User: The target is a bacterial acylphosphatase: MVILKAKIYGKVQGVWFRKYTYDFAKCIGLVGIVKNLEDGSVLAKVSGRDDKLEQFKEFLVKGSPDSRVDKIDYSWQDSSTEYLTFEIES

The starting antibody Fv is: VH: EVQLVQSGAEVKKPGSSVKVSCKASGGSVKYSDISWVRQAPGQGLEWMGAIVFVIGIPNYAQKFQGRVTITADESTSTAYMELSSLRSEDTAVYYCARKIIGERLPDYWGQGTLVTVSS VL: NFMLTQPHSVSESPGKTVTISCTRSSGNIGNTYVQWYQQRPGSAPTTVIYEDDERPSGVPDRFSGSIDSSSNSASLTISGLKTEDEADYYCQSSEPDEPVNVFGGGTKLTVL

Folding the sequences together gives this model.
């Protein structure tokens, strides 16, 4: 499974970022996870169709209503792990 | 560039429902949050809930949970708020307000819709 | 949820400065953004401050917003008061961890 990994920086914790990301990913049929990191960033790992992954990147640049997204670091990874759903992790 | 136009005033009986529309004009509404806020006569502003068009899943204030339904139709650029089981204390002006997500811009407010609940 | 407490009314003379307070009852006011709205009688609210201290285009620079973490409060300061500033003013903030927005009770500003 090819996974898009995104690390999102800015005012992205305490602004419902994970909840909005979860809702959007479910809406467009992506699988993976989103979680808060200790450095104040958000990590998303997502898999699905290429056209949906482009929509997901577009969403992340906008963020949640009260967020401010300053920077996103993207990387790709091959994983033997297969996500079946999209989930919020703590 | 962006305007919000709400549906006209309504007079309702207790126990009925009202559905108020809020149409956004100009540009795409895809990444817009629409909040609903009401104001009873002589009273302050009260947040009811909100929805983001592209997501389509609303969030509600606890006070209105179970009585309010907020929806959004991206194809018509219109959000809706429906309040059921109306009581006289629901008499208020109902506003929609738009935040364009990812922009460092203020909210934009509709003109308001007066809903009067009387027997 | 939390409450935002504003003075019921404030008054001041033209040319002077007024500060309207907005105190958060629980949680840190600095963790979420504060907005300020002006509402004249019979009109929809309009934004005068967003994101704590940002002014919309067309709002005079005599309007300013600030946050004081030590008193857990936000302030709207209006300098050089004009009679046109007479209105109701509302602060608004949110919960950081739940999708909840809260308005303050509002402050009636009278310019004498």
């Amino acid at each position: 499974m090819v996974i898009l990994k995104a690390k999102i920086y800015g005012k992205v914790q305490g602004v419902w970022f994970r909840k909005y990301t979860y809702d959007f990913a479910k809406c467009i049929g992506l699988v993976g996870i989103v979680k808060n990191l200790e450095d104040g960033s958000v990590l998303a790992k997502v898999s699905g169709r290429d056209d949906k992954l482009e929509q997901f990147k577009e969403f992340l640049v906008k963020g949640s209503p009260d967020s401010r997204v300053d920077k996103i670091d993207y990387s790709w990874q091959d994983s033997s792990t297969e996500y079946l759903t999209f989930e919020i992790e703590s | 560039e962006v305007q919000l136009v709400q549906s006209g005033a309504e007079v309702k009986k207790p126990g009925s429902s009202v559905k108020v529309s809020c149409k956004a004009s100009g540009g795409s509404v895809k990444y817009s949050d629409i909040s609903w806020v009401r104001q009873a006569p002589g009273q302050g502003l009260e947040w009811m809930g909100a929805i983001v068009f592209v997501i389509g899943i609303p969030n509600y204030a606890q006070k209105f949970q179970g009585r309010v339904t907020i929806t959004a139709d991206e194809s018509t650029s219109t959000a809706y708020m429906e309040l059921s089981s109306l009581r006289s204390e629901d008499t208020a002006v109902y506003y929609c307000a738009r935040k364009i997500i990812g922009e460092r811009l203020p909210d934009y407010w509709g003109q308001g819709t007066l809903v009067t609940v009387s027997s | 949820n939390f409450m935002l407490t504003q003075p019921h009314s404030v008054s001041e003379s033209p040319g002077k400065t007024v500060t309207i307070s907005c105190t958060r009852s629980s949680g840190n006011i600095g963790n979420t953004y504060v907005q300020w709205y002006q509402q004249r009688p019979g009109s929809a609210p309009t934004t005068v401050i967003y994101e704590d201290d940002e002014r919309p285009s067309g709002v005079p620079d005599r309007f300013s917003g600030s946050i004081d973490s030590s008193s857990n409060s936000a302030s709207l300061t209006i300098s050089g008061l004009k009679t046109e500033d007479e209105a109701d003013y509302y602060c608004q903030s949110s919960e950081p961890d739940e999708p909840v927005n809260v308005f303050g009770g509002g402050t009636k500003l009278t310019v004498l």

Where does it sit on the target?

Advisor: VH covers a helical patch including target Tyr20, Phe24, Glu58, Phe59 and Lys62, plus the loop carrying Pro65. VL meets target Lys11 and the loop from Gly14 to Trp16. Numbering is sequential along each chain. All structures and binding changes here are computed, and none is confirmed experimentally.

User: What does VH Val52Phe do in the first round?

Advisor: It is predicted to weaken binding greatly. VH Val52 rests against target Tyr20, whereas the variant cannot be placed reliably. The ring is probably too large for that space. The starting design remains the baseline.

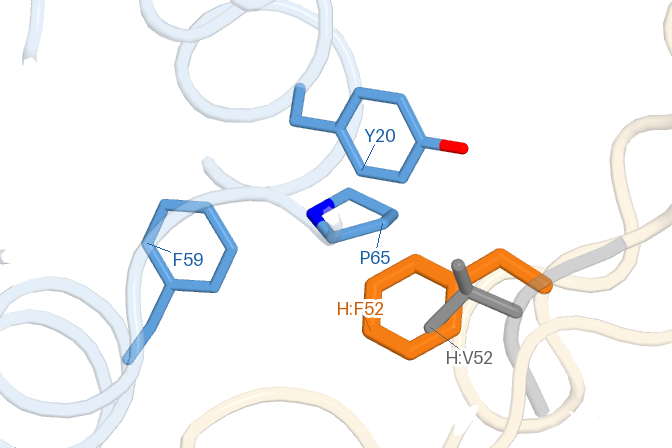
VH Val52Phe near target Tyr20, Phe59 and Pro65, with the old side chain gray, the new one orange and target residues blue. Only one of the repeated predictions is pictured each time, with dashes for its possible hydrogen bonds; some don't hold up in repeat predictions, and the text doesn't count them.

User: What about VH Gly102Glu with VL Asp97Leu?

Advisor: Predicted affinity falls sharply. In the baseline, VH Gly102 grazes target Lys62 and VL Asp97 grazes target Trp16. The variant has no dependable pose, and this round cannot separate the two substitutions.

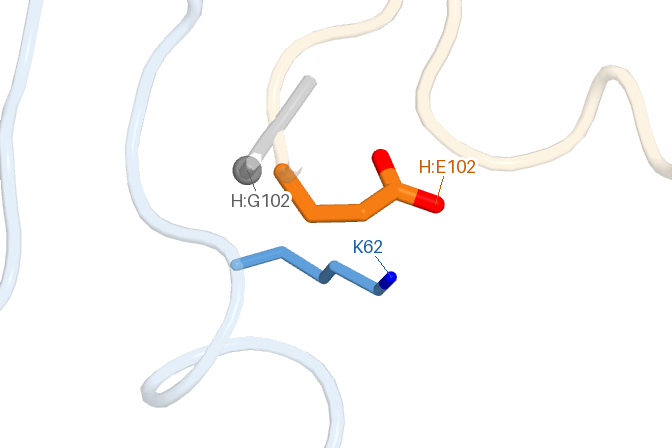
VH Gly102Glu beside target Lys62, with the variant laid onto the earlier pose.

User: And VH Ile57Thr?

Advisor: It is predicted to be tolerated, with no clear gain, so isoleucine stays. Both side chains lie against target Asp23, which suggests this contact does not need the larger hydrophobic group.

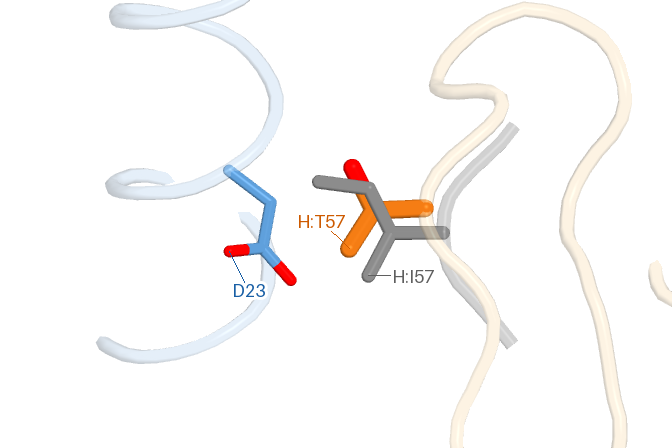
VH Ile57Thr beside target Asp23.

User: How does VH Ile101Leu fare?

Advisor: It is expected to enhance affinity greatly and becomes the baseline. Leucine touches target Lys62, Ser64 and Pro65, just as isoleucine does. Nearby, however, VH Gly102 gains a backbone-to-backbone hydrogen bond with target Lys62, and VH Ile55 reaches target Phe59. Moving the side chain's branch away from the backbone may let the loop settle closer.

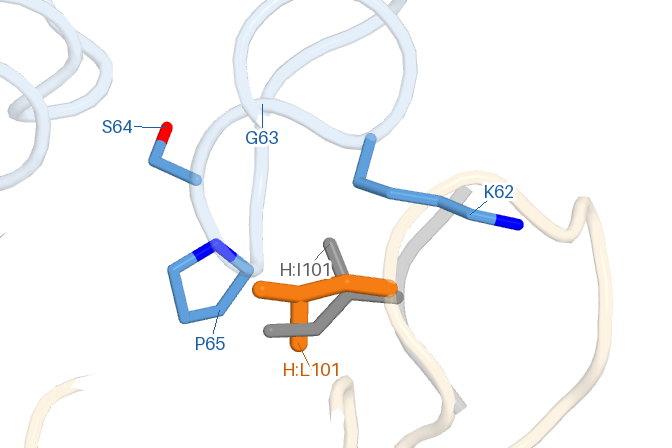
VH Ile101Leu with target Lys62, Gly63, Ser64 and Pro65.

User: What happens with VH Val54Leu?

Advisor: This variant is a poorer predicted binder and is dropped. Either residue meets target Phe24, but VH Tyr31 loses target Phe59 and VH Ile55 loses target Tyr20. The longer side chain seems to disturb neighboring packing, outweighing a new salt bridge between VL Asp97 and target Arg18.

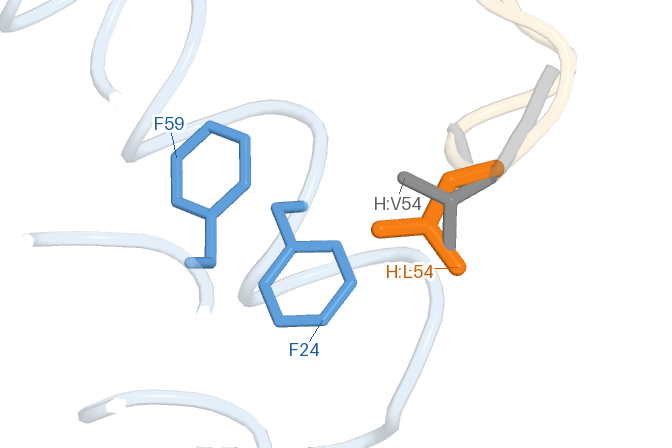
VH Val54Leu with target Phe24 and Phe59.

User: And VH Gly102Tyr together with VL Ser94Trp?

Advisor: The pair is predicted to be severely damaging. The baseline has VH Gly102 bonded to the backbone of target Lys62 and VL Ser94 against target Trp16, while the variant yields no trustworthy arrangement. Either aromatic replacement could crowd the interface.

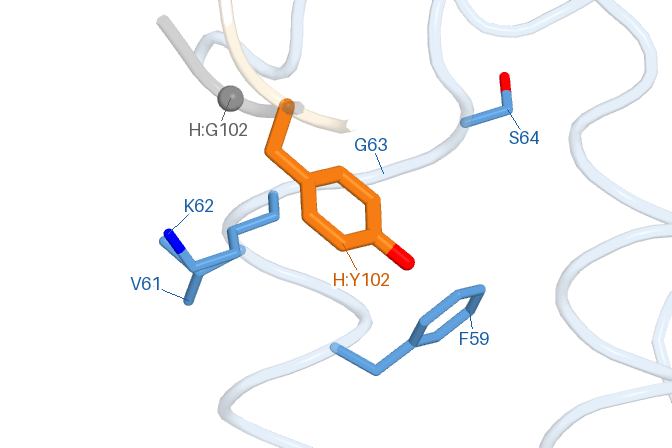
VH Gly102Tyr with target Phe59 and Val61 through Ser64.

User: What does VH Tyr31Phe change?

Advisor: Predicted affinity stays about level, and tyrosine is retained. Phenylalanine still lies against target Glu58, Phe59 and Lys62, though the hydrogen bond to Glu58 disappears and VH Leu101 loses target Lys62. The ring apparently matters more than its hydroxyl.

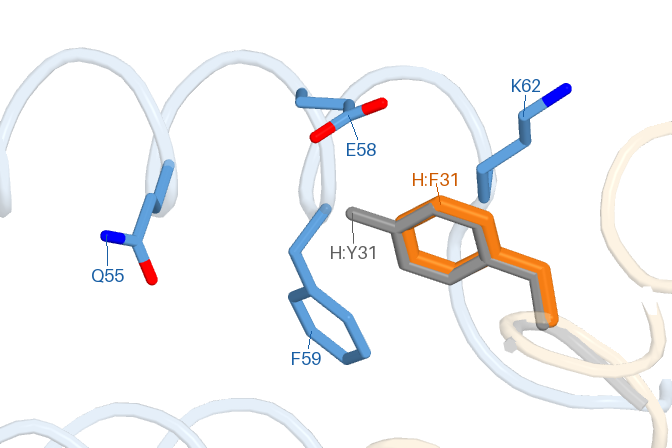
VH Tyr31Phe with target Gln55, Glu58, Phe59 and Lys62.

User: How about VL Thr32Gln with VL Tyr33Asp?

Advisor: Together they are predicted to strengthen binding, and both join the baseline. VL Thr32 only skims target Lys11 and Gly14, whereas glutamine hydrogen-bonds to the Gly14 backbone. VL Tyr33 contacts target Lys11 and Asp66 and hydrogen-bonds to target Arg68; aspartate instead forms salt bridges with Lys11 and Arg68. VL Pro96 loses its packing against target Gly14. An acid plausibly suits these basic neighbors, but neither substitution can take sole credit.

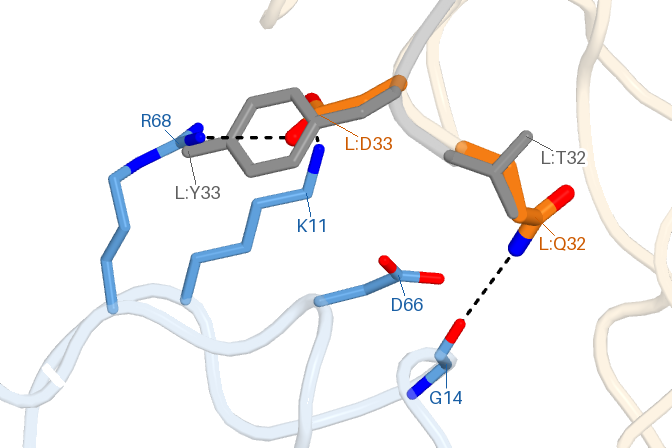
VL Thr32Gln and Tyr33Asp with target Lys11, Gly14, Asp66 and Arg68.

User: And VL Asn101Val?

Advisor: It is predicted to be advantageous and is carried forward. Asparagine has only a glancing contact with target Asp66, and valine an equally faint one with target Trp16. These contacts do not explain the gain.

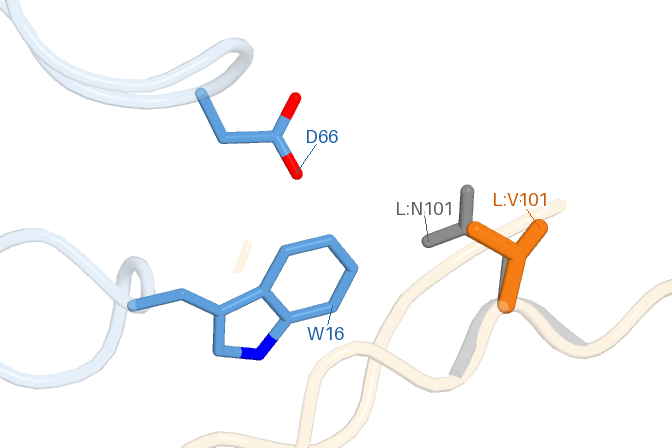
VL Asn101Val with target Trp16 and Asp66.

User: What comes of VH Tyr31Leu with VL Glu51Asp?

Advisor: They are expected to reduce affinity substantially. VH Leu31 keeps target Lys62 but gives up Glu58 and Phe59. VL Glu51 forms a salt bridge with target Arg68, which the shorter aspartate scarcely reaches. Also lost are the VH Lys30 salt bridge to target Glu58, the VH Asn59 hydrogen bond to target Tyr20 and the VH Leu101 contact with target Lys62. New links from VH Asp33 to target Tyr20 and VL Pro99 to target Lys19 apparently cannot compensate. Reduced reach at either position could be responsible.

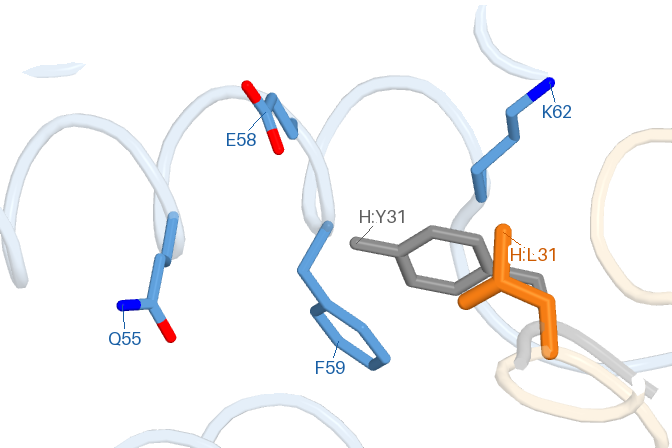
VH Tyr31Leu with target Gln55, Glu58, Phe59 and Lys62.

User: What about VH Tyr31Trp with VL Glu98Ile?

Advisor: Predicted affinity falls, and the antibody sits differently. VH Trp31 leaves target Glu58 and Lys62, lies against target Tyr20, Phe59, Ser64 and Pro65, and hydrogen-bonds to the target's Gly63 backbone. VL residue 98 trades its backbone hydrogen bond to target Trp16 for marginal contact with target Ile28, Gly29 and Arg49. Either substitution might drive the shift.

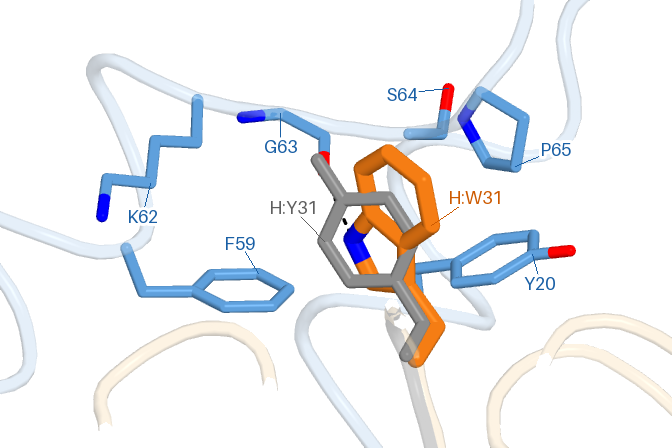
VH Tyr31Trp with target Tyr20, Phe59 and Lys62 through Pro65, with the old binder laid onto the new pose.

User: And VH Gly102Arg?

Advisor: It is predicted to weaken binding drastically. Glycine's backbone pairs with that of target Lys62, but arginine leaves the complex without a credible pose. Glutamate and tyrosine fare similarly in their paired rounds, so this position probably needs glycine's small size or backbone flexibility.

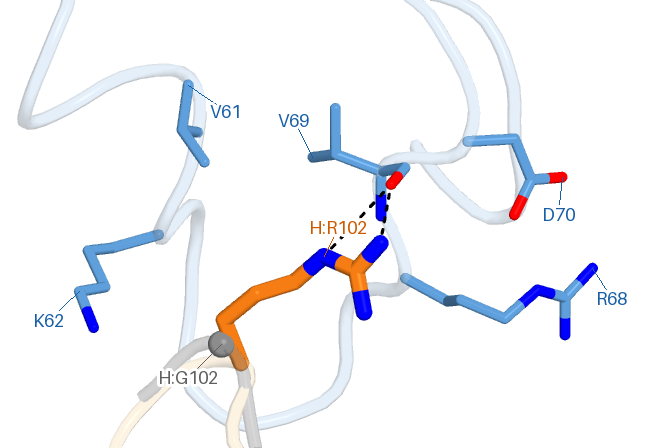
VH Gly102Arg with target Val61, Lys62, Arg68, Val69 and Asp70.

User: How do VL Glu95Thr and VL Pro99Lys fare together?

Advisor: They make a far poorer predicted binder. In the baseline, the VL Glu95 backbone hydrogen-bonds to target Trp16, and VL Pro99 leans on that same residue. The variant's placement is uncertain. Either change might reshape the loop, for instance by removing proline's rigidity.

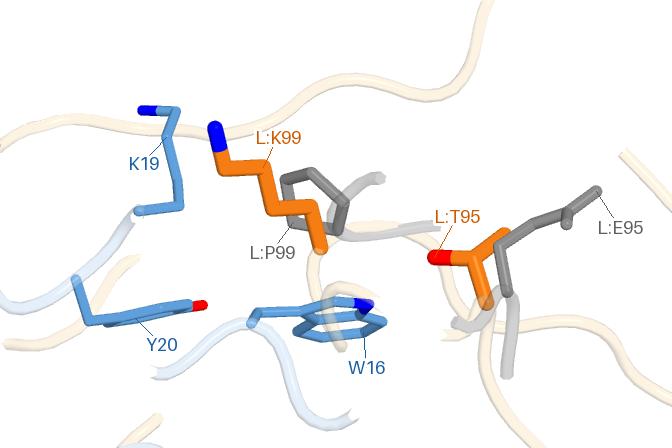
VL Glu95Thr and Pro99Lys near target Trp16, Lys19 and Tyr20, with the variant laid onto the earlier pose.

User: What does VH Tyr31Trp do alone?

Advisor: It is predicted to be roughly neutral, so the baseline stands. Tryptophan preserves tyrosine's contacts, including the hydrogen bond to target Glu58, and adds target Phe24. Perhaps offsetting this, VH Ile55 loses target Tyr20 and Phe59, and VH Leu101 loses target Lys62. The earlier decline therefore likely comes from VL Glu98Ile or from the combination.

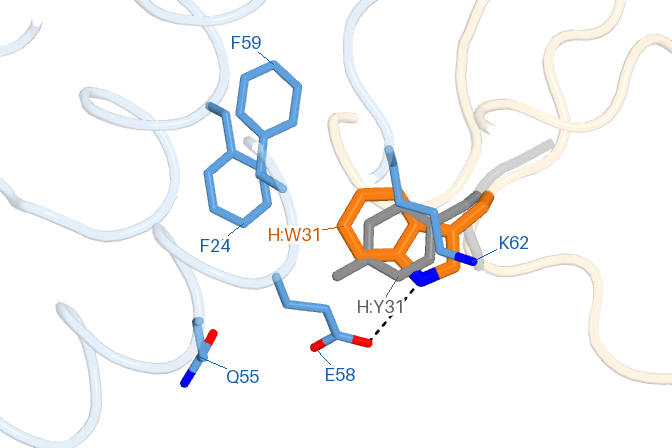
VH Tyr31Trp with target Phe24, Gln55, Glu58, Phe59 and Lys62.

User: And VL Pro96Leu with VL Glu98Ile?

Advisor: This pair is expected to reduce affinity. VL Pro96 only brushes target Gly14, Val15 and Trp16, while leucine presses against Gly14 and makes a backbone hydrogen bond to Trp16. VL residue 98 keeps its own backbone bond to target Trp16, but VL Ser94 loses its hydrogen bond to target Asp66, which may contribute. VL Glu98Ile is again a suspect, though it is never tested alone.

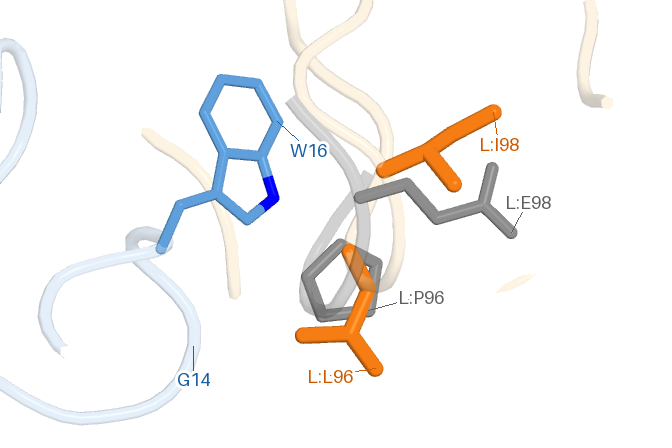
VL Pro96Leu and Glu98Ile with target Gly14 and Trp16.

User: Which design comes out best overall?

Advisor: The baseline carrying VH Ile101Leu and VL Thr32Gln, Tyr33Asp and Asn101Val. It is a far better predicted binder than the start, with a confidently modelled interface.

Its sequence is: VH: EVQLVQSGAEVKKPGSSVKVSCKASGGSVKYSDISWVRQAPGQGLEWMGAIVFVIGIPNYAQKFQGRVTITADESTSTAYMELSSLRSEDTAVYYCARKILGERLPDYWGQGTLVTVSS VL: NFMLTQPHSVSESPGKTVTISCTRSSGNIGNQDVQWYQQRPGSAPTTVIYEDDERPSGVPDRFSGSIDSSSNSASLTISGLKTEDEADYYCQSSEPDEPVVVFGGGTKLTVL

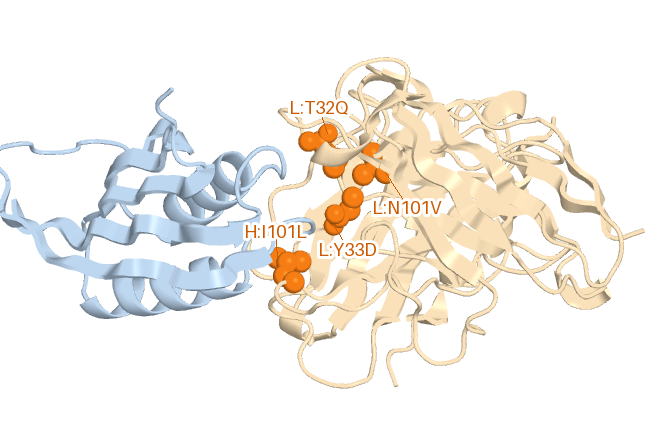
The whole final complex, with the target pale blue, the binder pale orange and side chains differing from the start as orange spheres.

User: What does this target want from a binder?

Advisor: The predictions favor closely fitted hydrophobic side chains over the helices: VH Val52, Val54 and Ile55 around target Tyr20 and Phe24, and VH Leu101 against target Lys62 and Pro65. They favor glycine at VH 102 and appear to prefer an aromatic ring at VH 31, beside the VH Lys30 salt bridge to target Glu58. VH 57 accepts isoleucine or threonine.

In VL, they favor Gln32 with Asp33, supplying a hydrogen bond to target Gly14 and negative charge for target Lys11 and Arg68, along with valine at VL 101. The best design also keeps VL Glu51 within reach of target Arg68, and the VL loop from Ser94 to Pro99 against target Trp16.

They disfavor enlarging VH 52, 54 or 102. Less certainly, because those substitutions come in pairs, they also argue against shortening VL Glu51 or altering the VL loop from 94 to 99.